# Changing a minibinder against an IS110-family transposase

The target was a transposase of the IS116/IS110/IS902 family from Bacilli.

Target sequence: MKCFVGLDVSSTKLDVCIMLSDTTTPFTASLPNDLVGASEIKKQILELNDIYSFERIVIGMEATSLYSFNPAMFFHEDSDLKALKVEVMVEQPNKIKKYREAFEENKNDTLDAFYIADYFRIERFSPAFLK

Starting binder: SEEEKEIARLYNKVLKQGKENAEEFASMGLKSRGEVMKSQLEALAEKIVEERLTEEEVVQEFYDMFMDYMRKRQ

Folding the sequences together gives this model.
Amino acid sequence: MKCFVGLDVSSTKLDVCIMLSDTTTPFTASLPNDLVGASEIKKQILELNDIYSFERIVIGMEATSLYSFNPAMFFHEDSDLKALKVEVMVEQPNKIKKYREAFEENKNDTLDAFYIADYFRIERFSPAFLK
Amino acid sequence: SEEEKEIARLYNKVLKQGKENAEEFASMGLKSRGEVMKSQLEALAEKIVEERLTEEEVVQEFYDMFMDYMRKRQ
């Protein structure tokens, strides 16, 4: 089982969708964009990994603003997530948005984090990952 | 002018973000990394003024700097 975490980052929020390779979404939330919100996402990843023993964990986001880089660094530098070989991926500005626009009609109540998680779940793209 | 006001807004926003990132990283025991990122954002802030960058250009510039920093870091 693989785990794909989509993050929709704004100045005040981390909207998260954790999507598994079978397309199920065991966790979705809107959390604060700070250490509390990032720590909750980390907790959920660790708890799900205890259940599924993931063969791959990706935390993906789009660089839509300067606010994306703080949570990217937090997840990249975390020692517990490093021990699990978590891959933090940051896509070029607007690339995921353009991908989503190719499929979106007029109205969608689905959280943007869901589409970001699905973008990375497909594994068709070559986004830059943090080393 | 309105352009000069926007440039000043972006300059201050980038500097504010650099200070906030450095404080957050220091609280996680990553002070030296926070200071490197702060220095990079300070350089970007000067570039905004010198080159009259738009917000879209600022985001792209920082993305490129951030990914280059992460690539070189081992």
């Amino acid at each position: 089982m693989k785990c794909f975490v989509g993050l929709d980052v704004s100045s005040t929020k981390l909207d998260v969708c954790i999507m598994l390779s079978d397309t199920t979404t065991p966790f979705t939330a809107s959390l604060p964009n700070d250490l509390v919100g990032a720590s909750e996402i980390k907790k959920q990843i660790l708890e799900l990994n205890d259940i599924y023993s993931f063969e791959r964990i990706v935390i993906g986001m789009e660089a839509t603003s300067l606010y994306s880089f703080n949570p990217a660094m937090f997840f990249h530098e975390d020692s517990d997530l490093k021990a699990l070989k978590v891959e933090v991926m940051v896509e070029q500005p607007n690339k995921i948005k353009k991908y989503r626009e190719a499929f979106e009609e007029n109205k969608n109540d689905t959280l943007d984090a869901f589409y970001i998680a699905d973008y990375f779940r497909i594994e068709r793209f070559s986004p830059a990952f943090l080393k | 002018s309105e352009e000069e006001k926007e440039i000043a807004r972006l300059y201050n926003k980038v500097l504010k973000q650099g200070k906030e990132n450095a404080e957050e990283f220091a609280s996680m025991g990553l002070k030296s990394r926070g200071e490197v990122m702060k220095s990079q954002l300070e350089a970007l802030a000067e570039k905004i003024v010198e080159e009259r960058l738009t917000e879209e250009e600022v985001v792209q510039e920082f993305y490129d700097m951030f990914m280059d920093y992460m690539r070189k870091r081992q």

Every structure and effect described here was predicted, and none was measured.

## 1. Positions 59 and 63

Changing the binder from V to S at position 59 and Y to V at position 63 was predicted to diminish binding. V59 had rested against target S65, while Y63 had covered the patch around target V90 and hydrogen-bonded to its backbone. The variant could not be placed reliably, perhaps because smaller side chains left this surface bare. The starting design remained the incumbent.

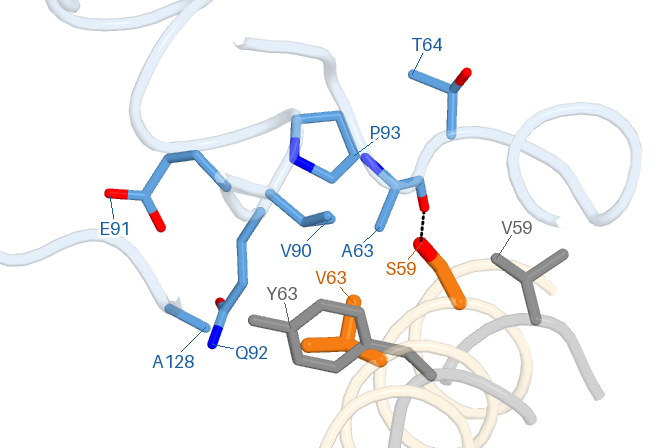
Y to V at position 63 and V to S at position 59, old side chains gray and new orange, with target residues including A63, V90 and Q92 in blue. Only one of the repeated predictions is pictured each time, with dashes for its possible hydrogen bonds; the text goes by what most predictions agree on, which may be fewer bonds.

## 2. Positions 62 and 73

With F to M at position 62 and R to H at position 73, the design was more likely to bind, by the model, and became the incumbent. M62 kept the packing against target L66 and F69. H73 gave up a salt bridge to target E77 but bonded to target H76 through its backbone. Removing a positive charge near target K82 may have helped.

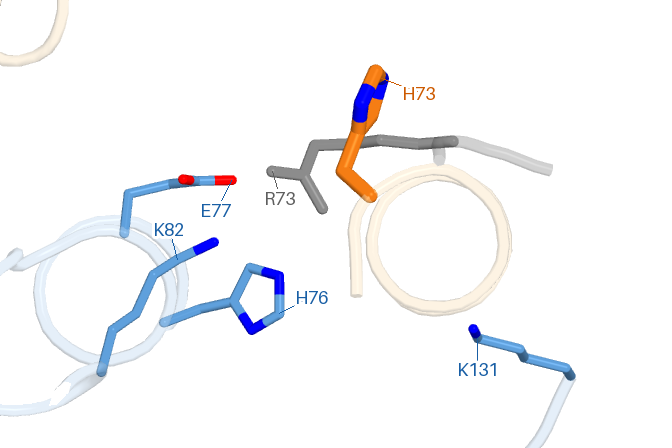
R to H at position 73, beside target H76, E77 and K82.

## 3. Position 71

R to H at position 71 left predicted binding essentially unchanged and was not kept. Neither side chain held a lasting contact with the target, which fits that indifference.

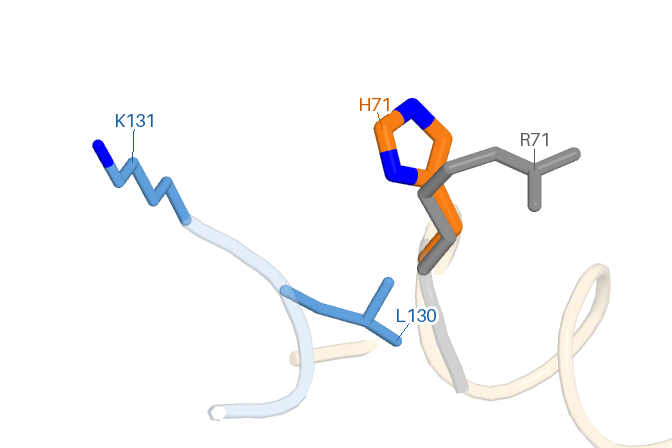
R to H at position 71, with target L130 and K131.

## 4. Position 69

Y to N at position 69 was predicted to diminish binding sharply and was dropped. From helix 3, the tyrosine had lain across target M73, H76 and E77, hydrogen-bonding to the last. Asparagine was probably too short to do both jobs, and no dependable complex emerged.

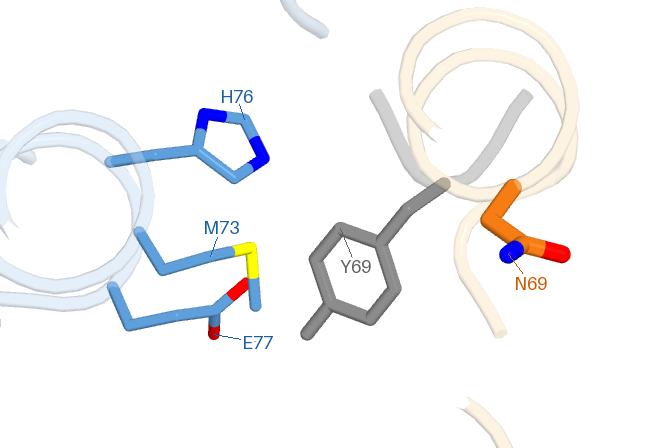
Y to N at position 69, with target M73, H76 and E77.

## 5. Position 74

Q to W at position 74 made the design far less likely to bind, by the model, so the incumbent stayed. The terminal glutamine had leaned on target K131. A bulky ring may fit poorly there, but the variant's placement was too uncertain to show a cause.

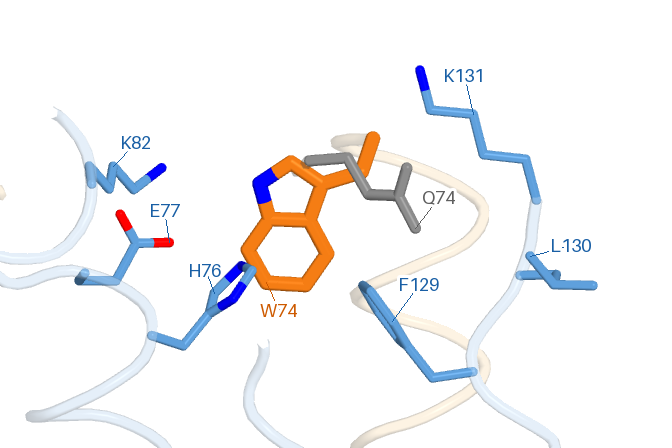
Q to W at position 74, overlaid on the incumbent's pose near target H76, F129 and K131.

## 6. Position 33

R to W at position 33 was predicted to diminish binding greatly and was discarded. This helix 2 arginine had formed a salt bridge with target E77. Neutral tryptophan cannot pair charges, which may explain why the variant found no convincing position.

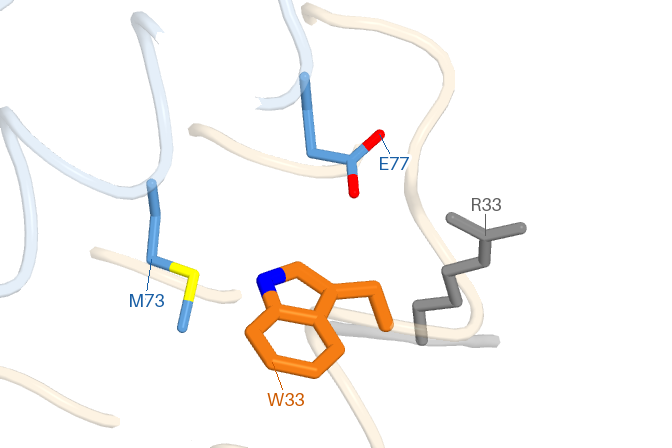
R to W at position 33, overlaid on the incumbent's pose near target M73 and E77.

## 7. Position 66

F to M at position 66 was predicted to boost binding greatly, giving a new incumbent. Methionine retained contact with target F69, M73 and V90, though not A72. Nearby, binder M67, M70 and R71 gained packing against target V90, M73 and F129, respectively. A flexible hydrophobic chain may have let helix 3 settle better than a rigid ring did.

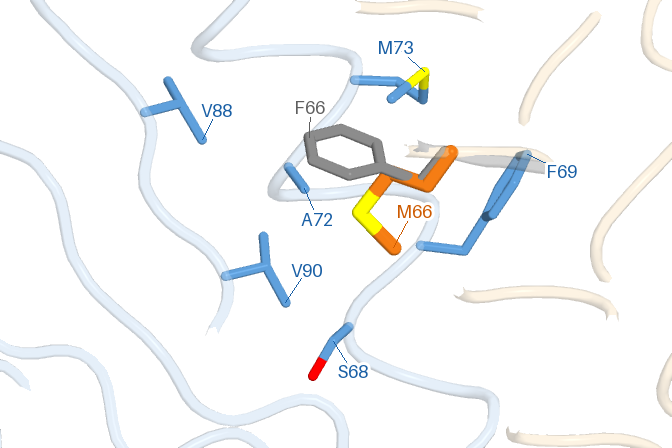
F to M at position 66, among target F69, A72, M73 and V90.

## 8. Positions 21 and 66

N to Y at position 21 with M to Y at position 66 left the design far less likely to bind, by the model, and neither was kept. Both tyrosines touched more of the target, but binder M37 and L41 lost target F69, and binder M67 lost target V90. The rings may have displaced their neighbours' packing.

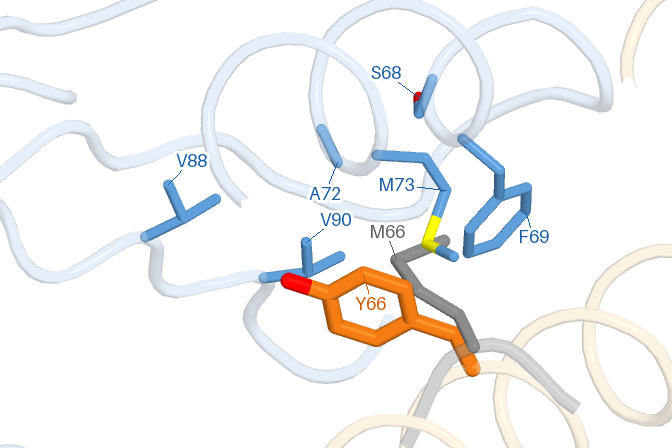
M to Y at position 66, among target F69, A72, M73 and V90.

## 9. Positions 60 and 71

Together, Q to M at position 60 and R to V at position 71 were predicted to diminish binding, and the incumbent stood. M60 reached target P93, whereas glutamine had only grazed target Q92. V71, however, lost arginine's hydrogen bond to the backbone of target F129 and most of its packing there, possibly the greater cost.

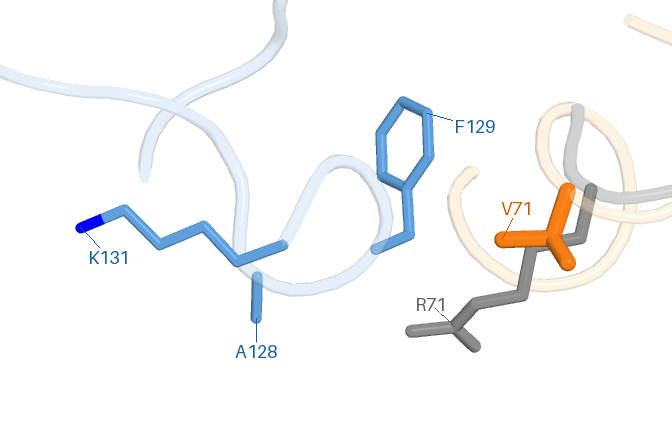
R to V at position 71, with target A128, F129 and K131.

## 10. Position 62

Reverting M to F at position 62 made the design less likely to bind, by the model, so methionine stayed. Either residue met target L66 and F69, but with the ring, binder R71 no longer packed against target F129. This step isolated a preference for M62, at least in this background.

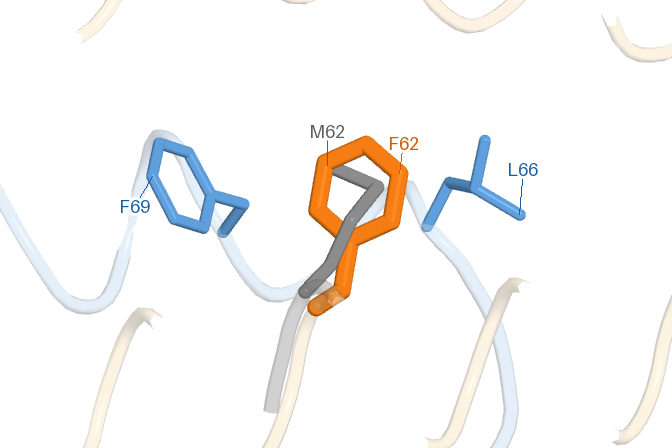
M to F at position 62, beside target L66 and F69.

## 11. Position 58

V to Y at position 58 was predicted to diminish binding severely and was rejected. Valine had made no persistent target contact. Tyrosine reached target L66, but binder Q17 lost its hydrogen bond to that residue's backbone, and binder M70 and R71 lost packing against target F129. The added bulk may have shifted the binder.

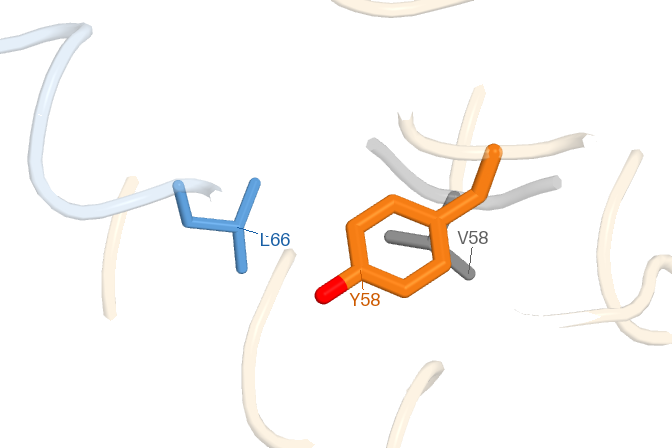
V to Y at position 58, beside target L66.

## 12. Positions 25 and 69

With F to R at position 25 and Y to R at position 69, the design was far less likely to bind, by the model, and was set aside. Both arginines formed salt bridges with target E77, while binder R33 lost its own. Position 25 also lost target M73, and position 69 lost target H76. The new charges seemingly competed for one partner while sacrificing aromatic packing.

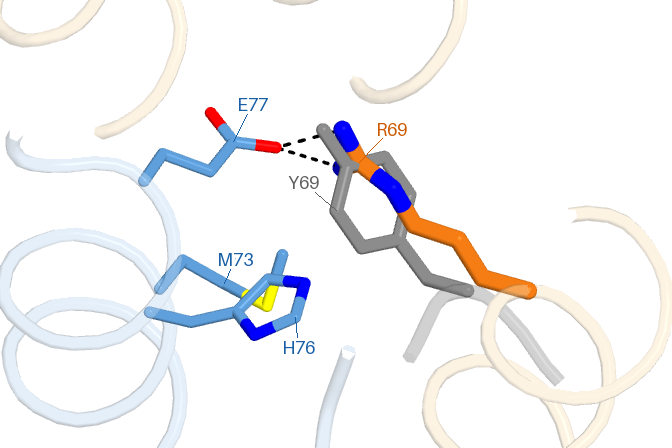
Y to R at position 69, with target M73, H76 and E77.

## 13. Positions 30 and 71

L to F at position 30 and R to L at position 71 were predicted to diminish binding sharply, and both were dropped. Loop residue 30 touched target E77 either way. Leucine at 71 lost arginine's hold on target F129, a plausible cause, although the larger ring at 30 could also have contributed.

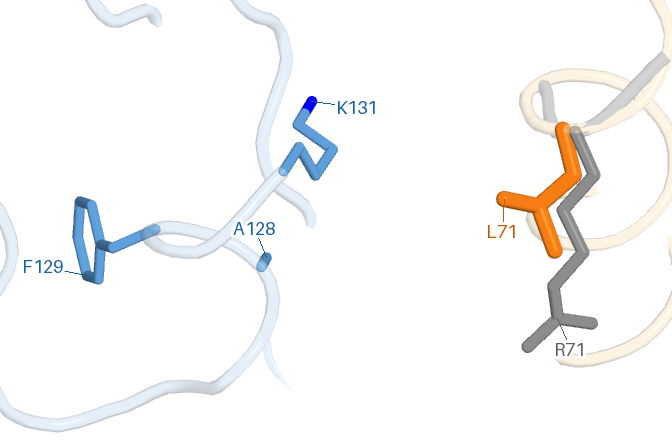
R to L at position 71, with target A128, F129 and K131.

## 14. Positions 25 and 58

F to N at position 25 plus V to A at position 58 made binding far less likely, by the model, leaving the incumbent in place. Small, polar N25 lost the ring's contacts with target M73 and E77, and binder M66 also lost target M73. Position 58 stayed off the target, so any effect there was probably indirect.

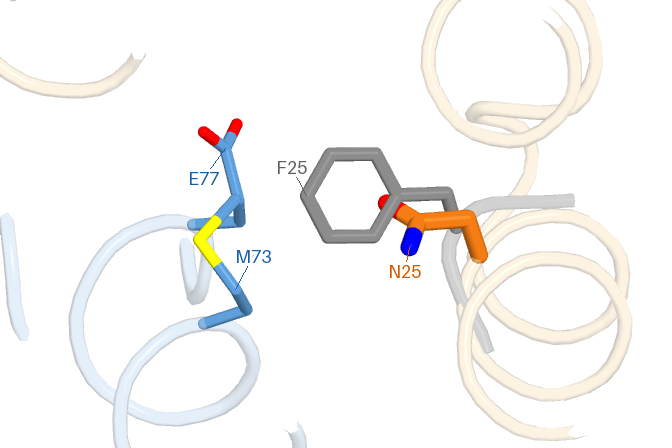
F to N at position 25, with target M73 and E77.

## 15. Positions 13 and 37

K to E at position 13 and M to L at position 37 were predicted to boost binding, and both were carried forward. Despite its reversed charge, E13 still packed against target L66 and Y67 and hydrogen-bonded to the latter. Position 37 switched from target F69 to M73, while binder Q17 traded a hydrogen bond to target L66 for another to target N70. These contacts did not reveal which change mattered.

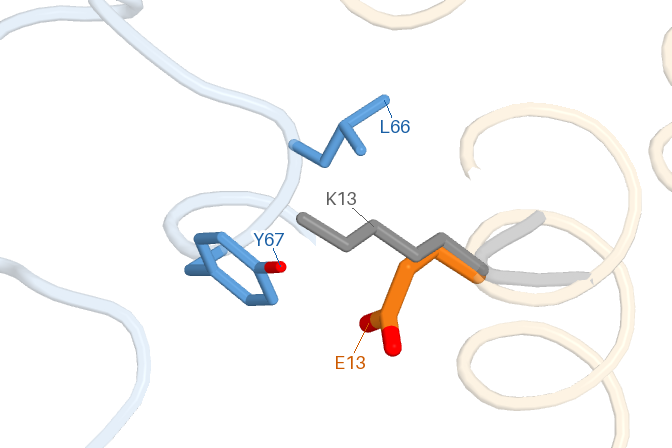
K to E at position 13, beside target L66 and Y67.

## 16. Positions 24 and 25

After E to L at position 24 and F to M at position 25, the design was about as likely to bind, by the model, and the incumbent was retained. L24 still met target F74, but M25 lost target M73 and E77. Fresh packing, including binder L37 against target F69, may have compensated.

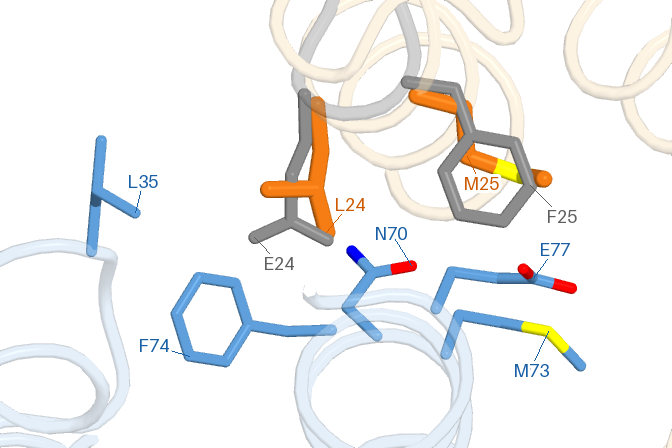
E to L at position 24 and F to M at position 25, with target M73, F74 and E77.

## 17. Positions 30 and 74

L to Y at position 30 with Q to I at position 74 was predicted to diminish binding and was not adopted. Y30 kept target E77 and added a hydrogen bond to target K82, while I74 exchanged glancing contacts for packing against target F129. Helix 1, however, lost hydrogen bonds to target Y67 and N70, which may have outweighed those gains.

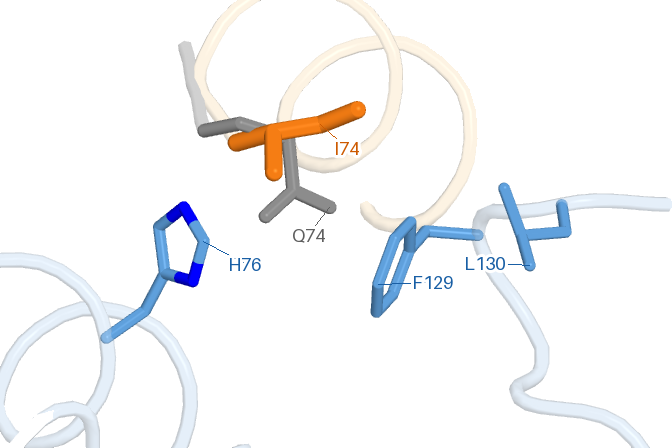
Q to I at position 74, with target H76, F129 and L130.

## The resulting design and what the target wants

The best design came from step 15 and was far more likely to bind than the start, by the model. It carried the new residues E13, L37, M62, M66 and H73.

Final sequence: SEEEKEIARLYNEVLKQGKENAEEFASMGLKSRGEVLKSQLEALAEKIVEERLTEEEVVQEMYDMMMDYMRKHQ

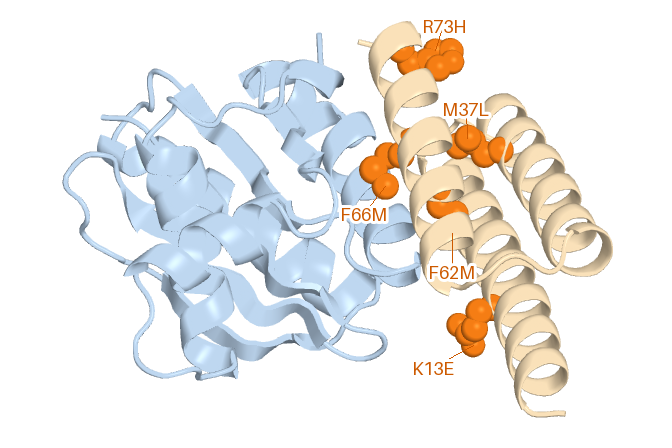
The final complex, with the target pale blue, the binder pale orange and side chains that differ from the start as orange spheres.

The predictions favored hydrophobic coverage of target L66, F69, M73 and V90, with flexible methionine preferred to phenylalanine at binder positions 62 and 66. Around that core, they favored binder Y69 for packing and hydrogen bonding, and binder R33 as the charged partner of target E77. Binder E13 and Q17 supplied hydrogen bonds to target Y67 and N70. Paired changes gave less certain support to keeping binder V59, Y63 and a hydrophobic residue at 25, and to keeping R71 where it reached target F129.

The predictions disfavored large rings at binder positions 33, 58 and 74, a short polar residue at 69, and extra arginines crowding target E77. Added contacts often came with weaker predicted binding when established ones were lost elsewhere.